# Fitting a nanobody to a surface of leucines, charges and loops

Exposed leucines give a binder something greasy to cover, but at this site on a DUF3223 domain-containing protein from Micrococcales, they lie among charged side chains and polar loops. A nanobody must bury the hydrocarbon while finding partners for any polar groups it takes out of water.

The structures and binding effects here are a prediction model's presumably reasonable guesses, and none has been measured.

Target sequence: MSITINDESFPSQKAARARAGEILHRHPLMEPITGPDLDFVLALFLQHPRAHQKAGTGLRHFVVGNSLHGPVLNFFVVRTDGTYDDFSIKQCVAAAACNTDTKELR

Starting nanobody: DVQLQESGGGLVQAGGSLRLSCAASGSTVPMRVMGWWRQAPGKEREFVARIFNTGSIALADSVKGRFTISIDSAENTLALQMNRLKPEDTAVYYCFAYEDALYWGQGTQVTVSS

Here is the predicted structure of the unmutated complex.
Amino acid sequence: MSITINDESFPSQKAARARAGEILHRHPLMEPITGPDLDFVLALFLQHPRAHQKAGTGLRHFVVGNSLHGPVLNFFVVRTDGTYDDFSIKQCVAAAACNTDTKELR
Amino acid sequence: DVQLQESGGGLVQAGGSLRLSCAASGSTVPMRVMGWWRQAPGKEREFVARIFNTGSIALADSVKGRFTISIDSAENTLALQMNRLKPEDTAVYYCFAYEDALYWGQGTQVTVSS
Repeated sequence: MSITINDESFPSQKAARARAGEILHRHPLMEPITGPDLDFVLALFLQHPRAHQKAGTGLRHFVVGNSLHGPVLNFFVVRTDGTYDDFSIKQCVAAAACNTDTKELR
Repeated sequence: DVQLQESGGGLVQAGGSLRLSCAASGSTVPMRVMGWWRQAPGKEREFVARIFNTGSIALADSVKGRFTISIDSAENTLALQMNRLKPEDTAVYYCFAYEDALYWGQGTQVTVSS
């Protein structure tokens, strides 16, 4: 079954996670994600089961950061009060597998 | 700051329709994405639908084929057309939008009686 995120289709959850990984590795750490990649990250985040809780009192932007000391990168929401929290790419992709994107009519 | 105002909620019988609207004020630039979340009694908020300014649309599987999301450019408002409503669609529906930050409205109640 294919999974669609931001009008991009993937043959598996693993493929969708790999695509998110490409974004993780091309952005400088702790700098706001901008440009076309922001649409993908927003599409992922909005699928997260706890997106509202992750946004807290207000969500400003997204960054890439280390989830632990070591080579593991993840997305973080940065809140308007300066606090931050990561969110699981795996949970976002699993939720997206249960939802569908539709392509804009031409 | 952007303010979001929902309208159009109410009580409707199963099988009926409602149209929700959300007006964004306080910004002169288009929102990058707008959409809807809902929270049913005793449940966490869940995604319903969103539309990017590029025209990209996503809907939750539970509402696909029944709900339609759109932006009315003439009215500069987000709309959610909800058809064939079921009791499980009963929830507070929250408009959200993102430009420089993510904004939520205060919600509008939709109640679907069986």

Numbering runs sequentially along each chain, without an antibody scheme. A script picks substitutions and applies them to the working design, the best one so far.

## 1. V33L/E99Q

Q: The binder's V33, in CDR1, rests against target L46, while its E99, in CDR3, has no steady partner. What does V33L/E99Q do?

A: Predicted binding is about unchanged, so the starting design stays. L33 reaches target L42 as well as L46, and Q99 remains unengaged. Binder R32 gives up L42 and hydrogen-bonds to the backbone of target G35, so gains and losses may cancel.

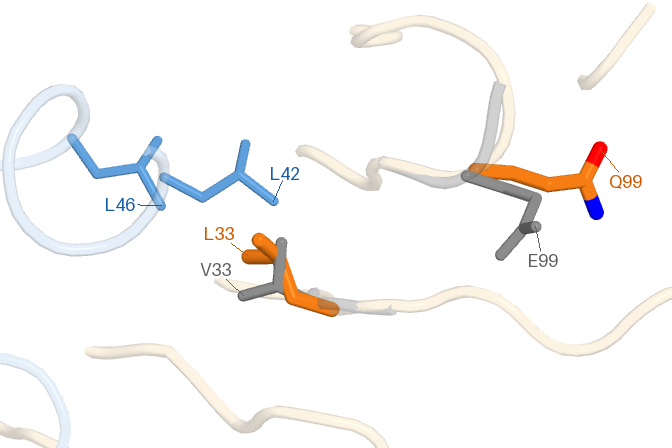
V33L/E99Q near target L42 and L46, with old side chains gray, new ones orange and target residues blue. Only one of the repeated predictions is pictured each time, with dashes for its possible hydrogen bonds; some don't hold up in repeat predictions, and the text doesn't count them.

## 2. L59I/F96Y

Q: Binder L59, in CDR2, grazes target N99, and binder F96, in CDR3, lies against target L46. How does L59I/F96Y fare?

A: This variant is expected to be a stronger binder and becomes the working design. Y96 keeps the L46 contact. Binder I59 and D61 form backbone-to-backbone hydrogen bonds with target T100 and C98, respectively, and framework F47 settles against target Q47 and N99. Isoleucine favors extended backbones and may encourage this pairing, though neither substitution is tested alone.

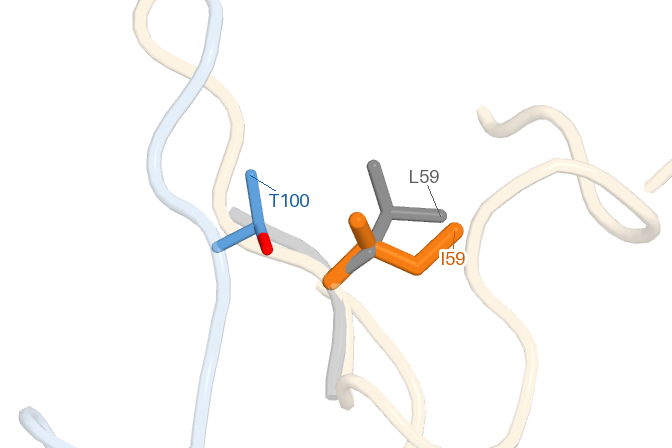
L59I beside target T100.

## 3. R50S/I57P

Q: In CDR2, R50 now forms a salt bridge with target D101, and I57 pairs its backbone with target T102. What follows from R50S/I57P?

A: By the model, it is less likely to bind, and it is dropped. Neither new residue holds a steady contact, and the backbone bonds to target T100 and C98 disappear. Serine may be too short to reach the target, while proline, which lacks a backbone NH, may distort the strand.

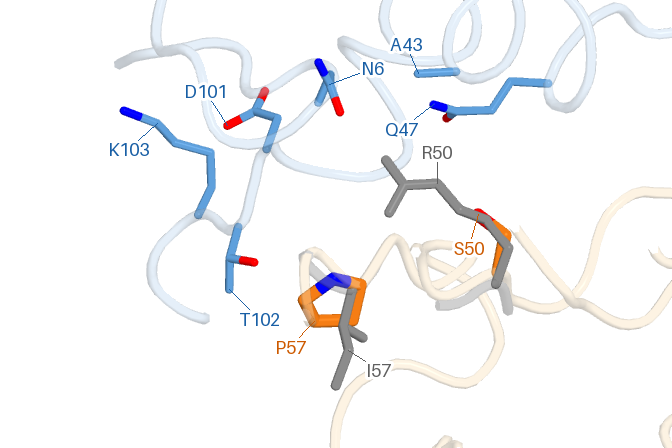
R50S/I57P with target A43, Q47, D101 and T102.

## 4. G55A/Y98F

Q: G55 in CDR2 brushes target K103. Y98 in CDR3 leans on target L42 and hydrogen-bonds to the backbone of target R60. What happens with G55A/Y98F?

A: A much weaker binder is expected, so the working design stands. The model cannot place the variant confidently. Phenylalanine lacks the hydroxyl that presumably bonds to R60, and alanine may strain a turn suited to glycine; either could be responsible.

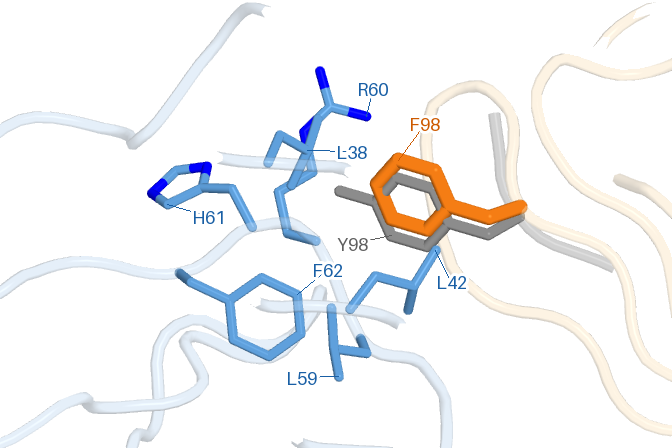
Y98F among target L38, L42, R60 and F62.

## 5. V33I/S56A

Q: Binder V33 touches target L46, and S56 in CDR2 hydrogen-bonds to target D7. Where does V33I/S56A lead?

A: The model finds it far less likely to bind, and it is set aside. With no reliable complex, contacts cannot explain why. Isoleucine might fit poorly beside L46, or the serine hydroxyl might matter in this particular working design.

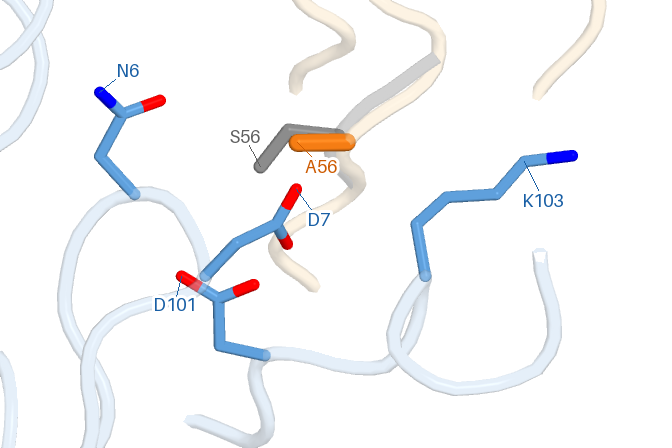
S56A overlaid on the earlier design's pose, near target N6 and D7.

## 6. R32N/D100E

Q: R32 in CDR1 lies across target L38, D39 and L42, forming a salt bridge with D39. D100 in CDR3 only skims target R60. What about R32N/D100E?

A: This pair is expected to give a far weaker binder and is not kept. No dependable binding geometry emerges. Short, neutral asparagine probably cannot replace arginine's reach and charge, although the longer acid at binder position 100 may contribute.

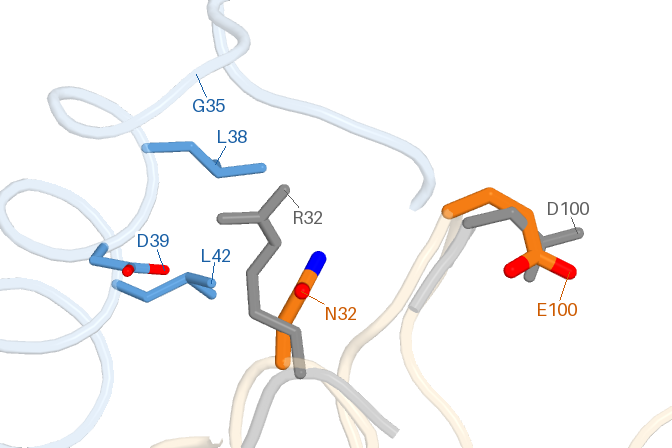
R32N/D100E on the earlier design's pose, with target L38, D39 and L42.

## 7. R32W/G55D

Q: R32W/G55D replaces the arginine paired with target D39 and the glycine near target K103. How does the model respond?

A: It rates binding much less likely, leaving the working design unchanged. The variant's placement is uncertain. Tryptophan could cover leucines but cannot form a salt bridge, and aspartate may restrict the CDR2 turn.

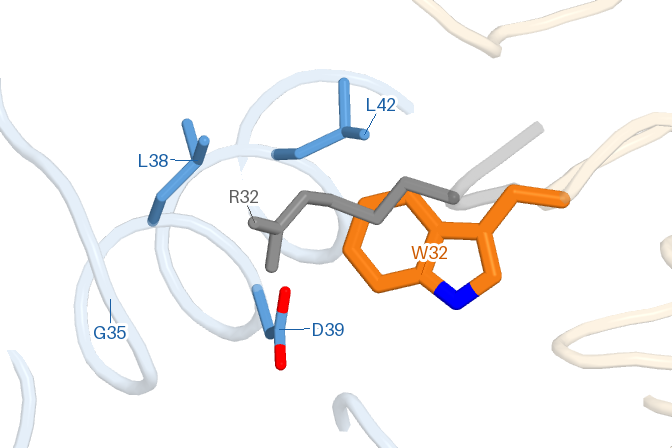
R32W beside target G35, L38, D39 and L42.

## 8. R32I/S56A

Q: Binder R32 and S56 each engage a target aspartate, D39 and D7 respectively. What is the effect of R32I/S56A?

A: The variant is expected to be a much weaker binder and is discarded. It has no trustworthy docked structure. Neither new side chain can hydrogen-bond to an acid. Three poor results without R32 suggest that the arginine matters, though each includes a second substitution.

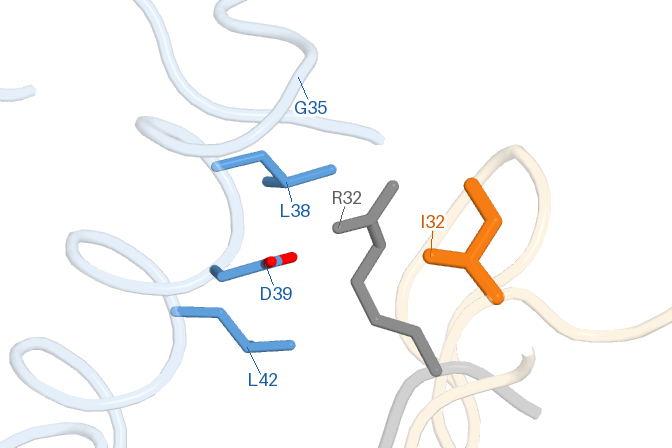
R32I with target G35, L38, D39 and L42.

## 9. A58D/A101M

Q: A58 in CDR2 sits against target D101, while the binder's A101, in CDR3, lightly touches target L59 and R60. What does A58D/A101M bring?

A: Binding becomes far less likely, by the model, so both alanines stay. No convincing complex is predicted. An aspartate beside target D101 could be repelled, and methionine may need more room than is available.

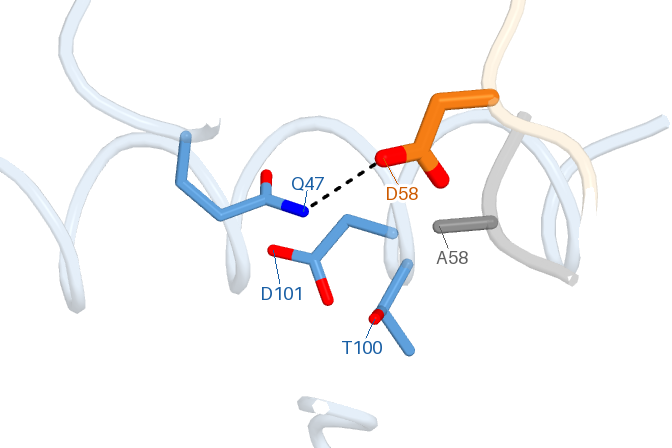
A58D near target Q47, T100 and D101.

## 10. G55W/S56L

Q: Binder G55 is at the edge of target K103, and its neighbor S56 bonds to target D7. How does G55W/S56L compare?

A: The expectation is a far weaker binder, and neither substitution is retained. The model settles on no clear orientation. Two bulky, hydrophobic side chains may be hard to accommodate in a small turn facing polar residues.

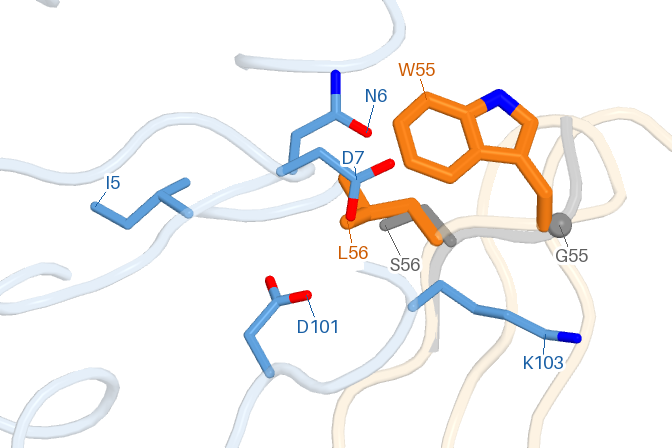
G55W/S56L superimposed on the earlier design's pose, near target N6, D7 and K103.

## 11. R50Y/I57M

Q: Binder R50 pairs its charge with target D101, and binder I57 bonds to the backbone of target T102. What comes of R50Y/I57M?

A: It is more likely to bind, by the model, and becomes the working design, carrying L59I/F96Y along. Y50 lies against target A43, L46 and Q47, hydrogen-bonding to Q47 and the A43 backbone. M57 has no steady contact. Binder D61 trades target C98 for a backbone hydrogen bond to N99, and binder S56 loses its bond to target D7.

Tyrosine's ring and hydroxyl suit a helix face that is partly greasy and partly polar. That plausibly outweighs the lost bonds, although its effect cannot be separated from that of I57M.

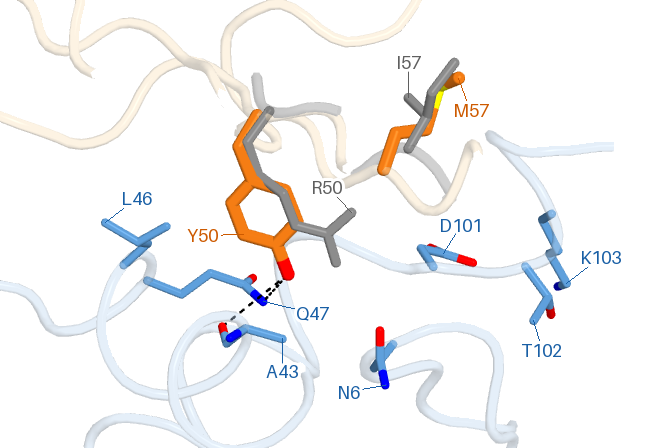
R50Y/I57M with target A43, L46, Q47, D101 and T102.

## 12. V33L/S56A

Q: Binder V33 still touches target L46, while binder S56 now rests on target N6. What does V33L/S56A change?

A: The variant is predicted to be about as likely to bind, so the working design stays. L33 keeps L46, A56 touches target N6 and D7, and binder D61 picks up target T102. The contrast with variant 5 may arise because leucine fits better than isoleucine, or because S56 no longer has a bond to D7 to lose.

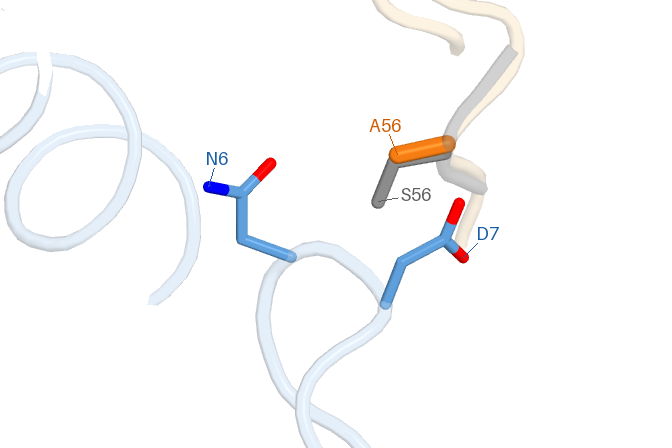
S56A beside target N6 and D7.

## 13. F52P/S56P

Q: F52 in CDR2 covers target D39, L42 and A43, and binder S56 contacts target N6. What results from F52P/S56P?

A: A much weaker binder is expected, and the variant is dropped. P52 has no steady contact, and binder Y50 and D61 lose their hydrogen bonds to target A43 and N99. P56 touches target T4 and N6, while binder V33 and L102 gain target L42 and L46, respectively. These additions apparently cannot offset losing the aromatic ring and constraining CDR2 with two prolines.

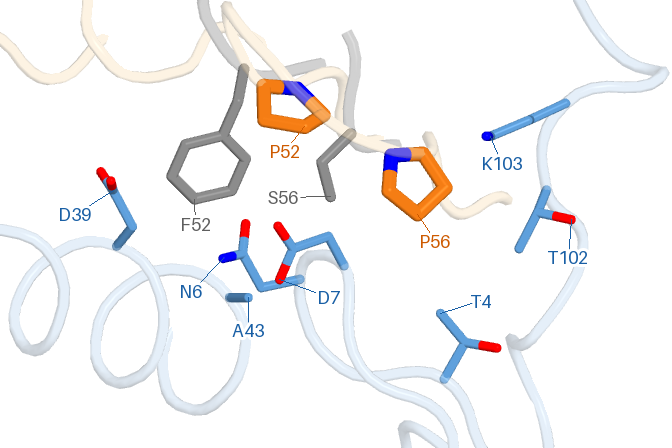
F52P/S56P with target T4, N6, D39 and A43.

## 14. Y50V/Y98K

Q: Binder Y50 engages target A43, L46 and Q47, and binder Y98 links target L42 with the R60 backbone. How does Y50V/Y98K do?

A: By the model, it is far less likely to bind, so both tyrosines remain. Its position on the target is unresolved. Valine cannot supply a side-chain hydrogen bond, and lysine may put an unwelcome charge beside L42.

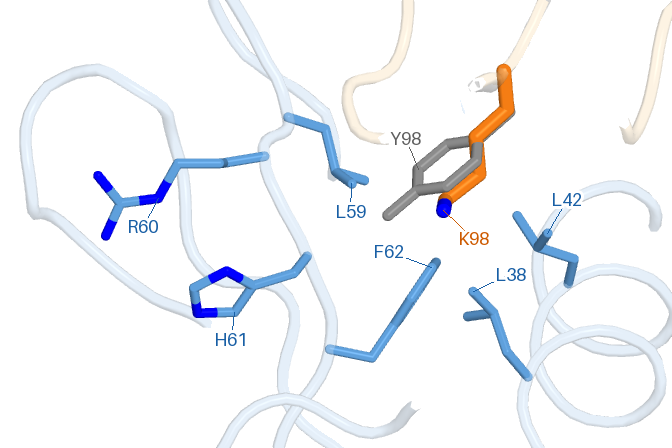
Y98K laid over the earlier design's pose, near target L42, R60 and F62.

## 15. A101D/L102I

Q: In CDR3, A101 grazes target L59 and R60, while L102 meets target L59 through both packing and a backbone-to-backbone hydrogen bond. What happens with A101D/L102I?

A: This variant is expected to be a far weaker binder and is not adopted. The model offers no reliable arrangement. Isoleucine branches closer to the backbone and might disturb the pairing, or aspartate might be costly to bury.

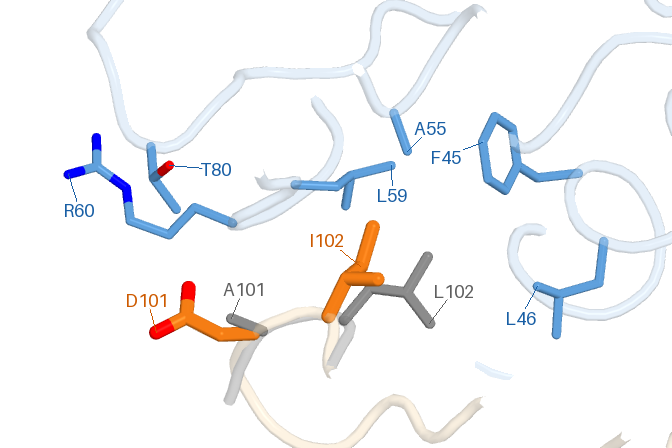
A101D/L102I on the earlier design's pose, with target L46, L59 and R60.

## 16. Y50E/Y98L

Q: Y50E/Y98L replaces the tyrosines that hydrogen-bond to the target backbone at A43 and R60. What is the verdict?

A: The model judges binding much less likely, and the working design holds. No well-defined complex results. Leucine keeps hydrophobic character but has no hydroxyl, while glutamate may be a poor match for the patch around target L46.

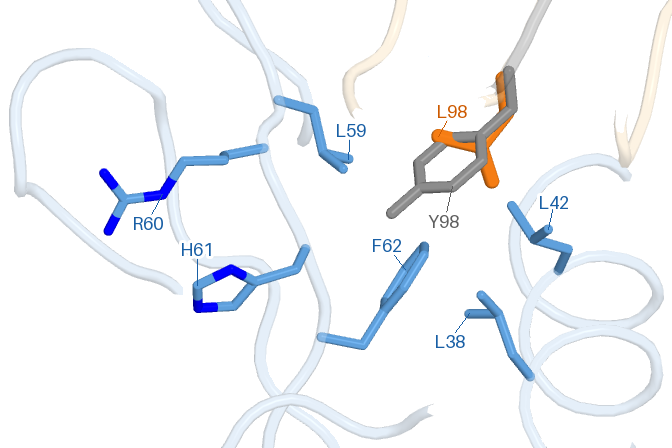
Y98L overlaid on the earlier design's pose, beside target L38, L42 and R60.

## 17. S56I/Y98R

Q: Binder S56 touches target N6, and binder Y98 contacts target L42 and R60. Where does S56I/Y98R land?

A: It is expected to be a much weaker binder and is left behind. Its docking is too uncertain to interpret. Arginine can donate hydrogen bonds but may not reproduce the ring's fit against L42, and isoleucine could crowd the CDR2 turn.

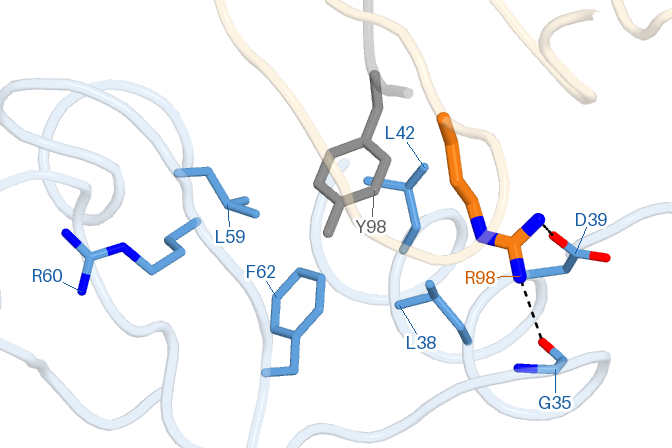
Y98R among target L38, D39, L42 and R60.

## What this target wants from a binder

The best design is variant 11, which carries R50Y/I57M/L59I/F96Y. It is expected to be a far stronger binder than the starting nanobody, and its interface is confidently predicted.

Final sequence: DVQLQESGGGLVQAGGSLRLSCAASGSTVPMRVMGWWRQAPGKEREFVAYIFNTGSMAIADSVKGRFTISIDSAENTLALQMNRLKPEDTAVYYCYAYEDALYWGQGTQVTVSS

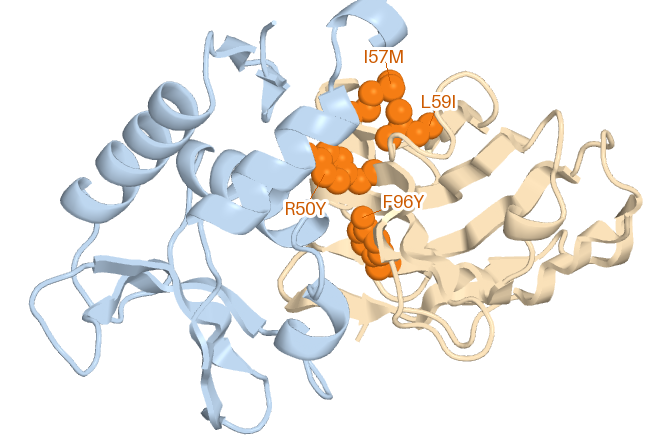
The final complex, with the target pale blue, the binder pale orange and side chains that differ from the start as orange spheres.

The predictions favor covering the target helix from L38 to Q47 with side chains that combine packing and polar bonding. At binder position 32, arginine lies over the leucines and pairs with target D39. Tyrosines at 50 and 98 each cover a leucine and hydrogen-bond to the target backbone. Aromatic rings at 52 and 96, with valine or leucine at 33, complete the patch.

Around it, binder L102 pairs with the backbone of target L59. The framework contributes too: W37, R45 and W104 surround target H52, E44 forms a salt bridge with target R50, and F47, D61 and K64 meet target N99.

The predictions disfavor variants that replace binder R32, F52, Y98 or L102, put serine, valine or glutamate at 50, enlarge G55, add prolines to CDR2, or place acids at 58 or 101. Because substitutions always come in pairs here, these warnings are firmest where they recur, at R32 and Y98.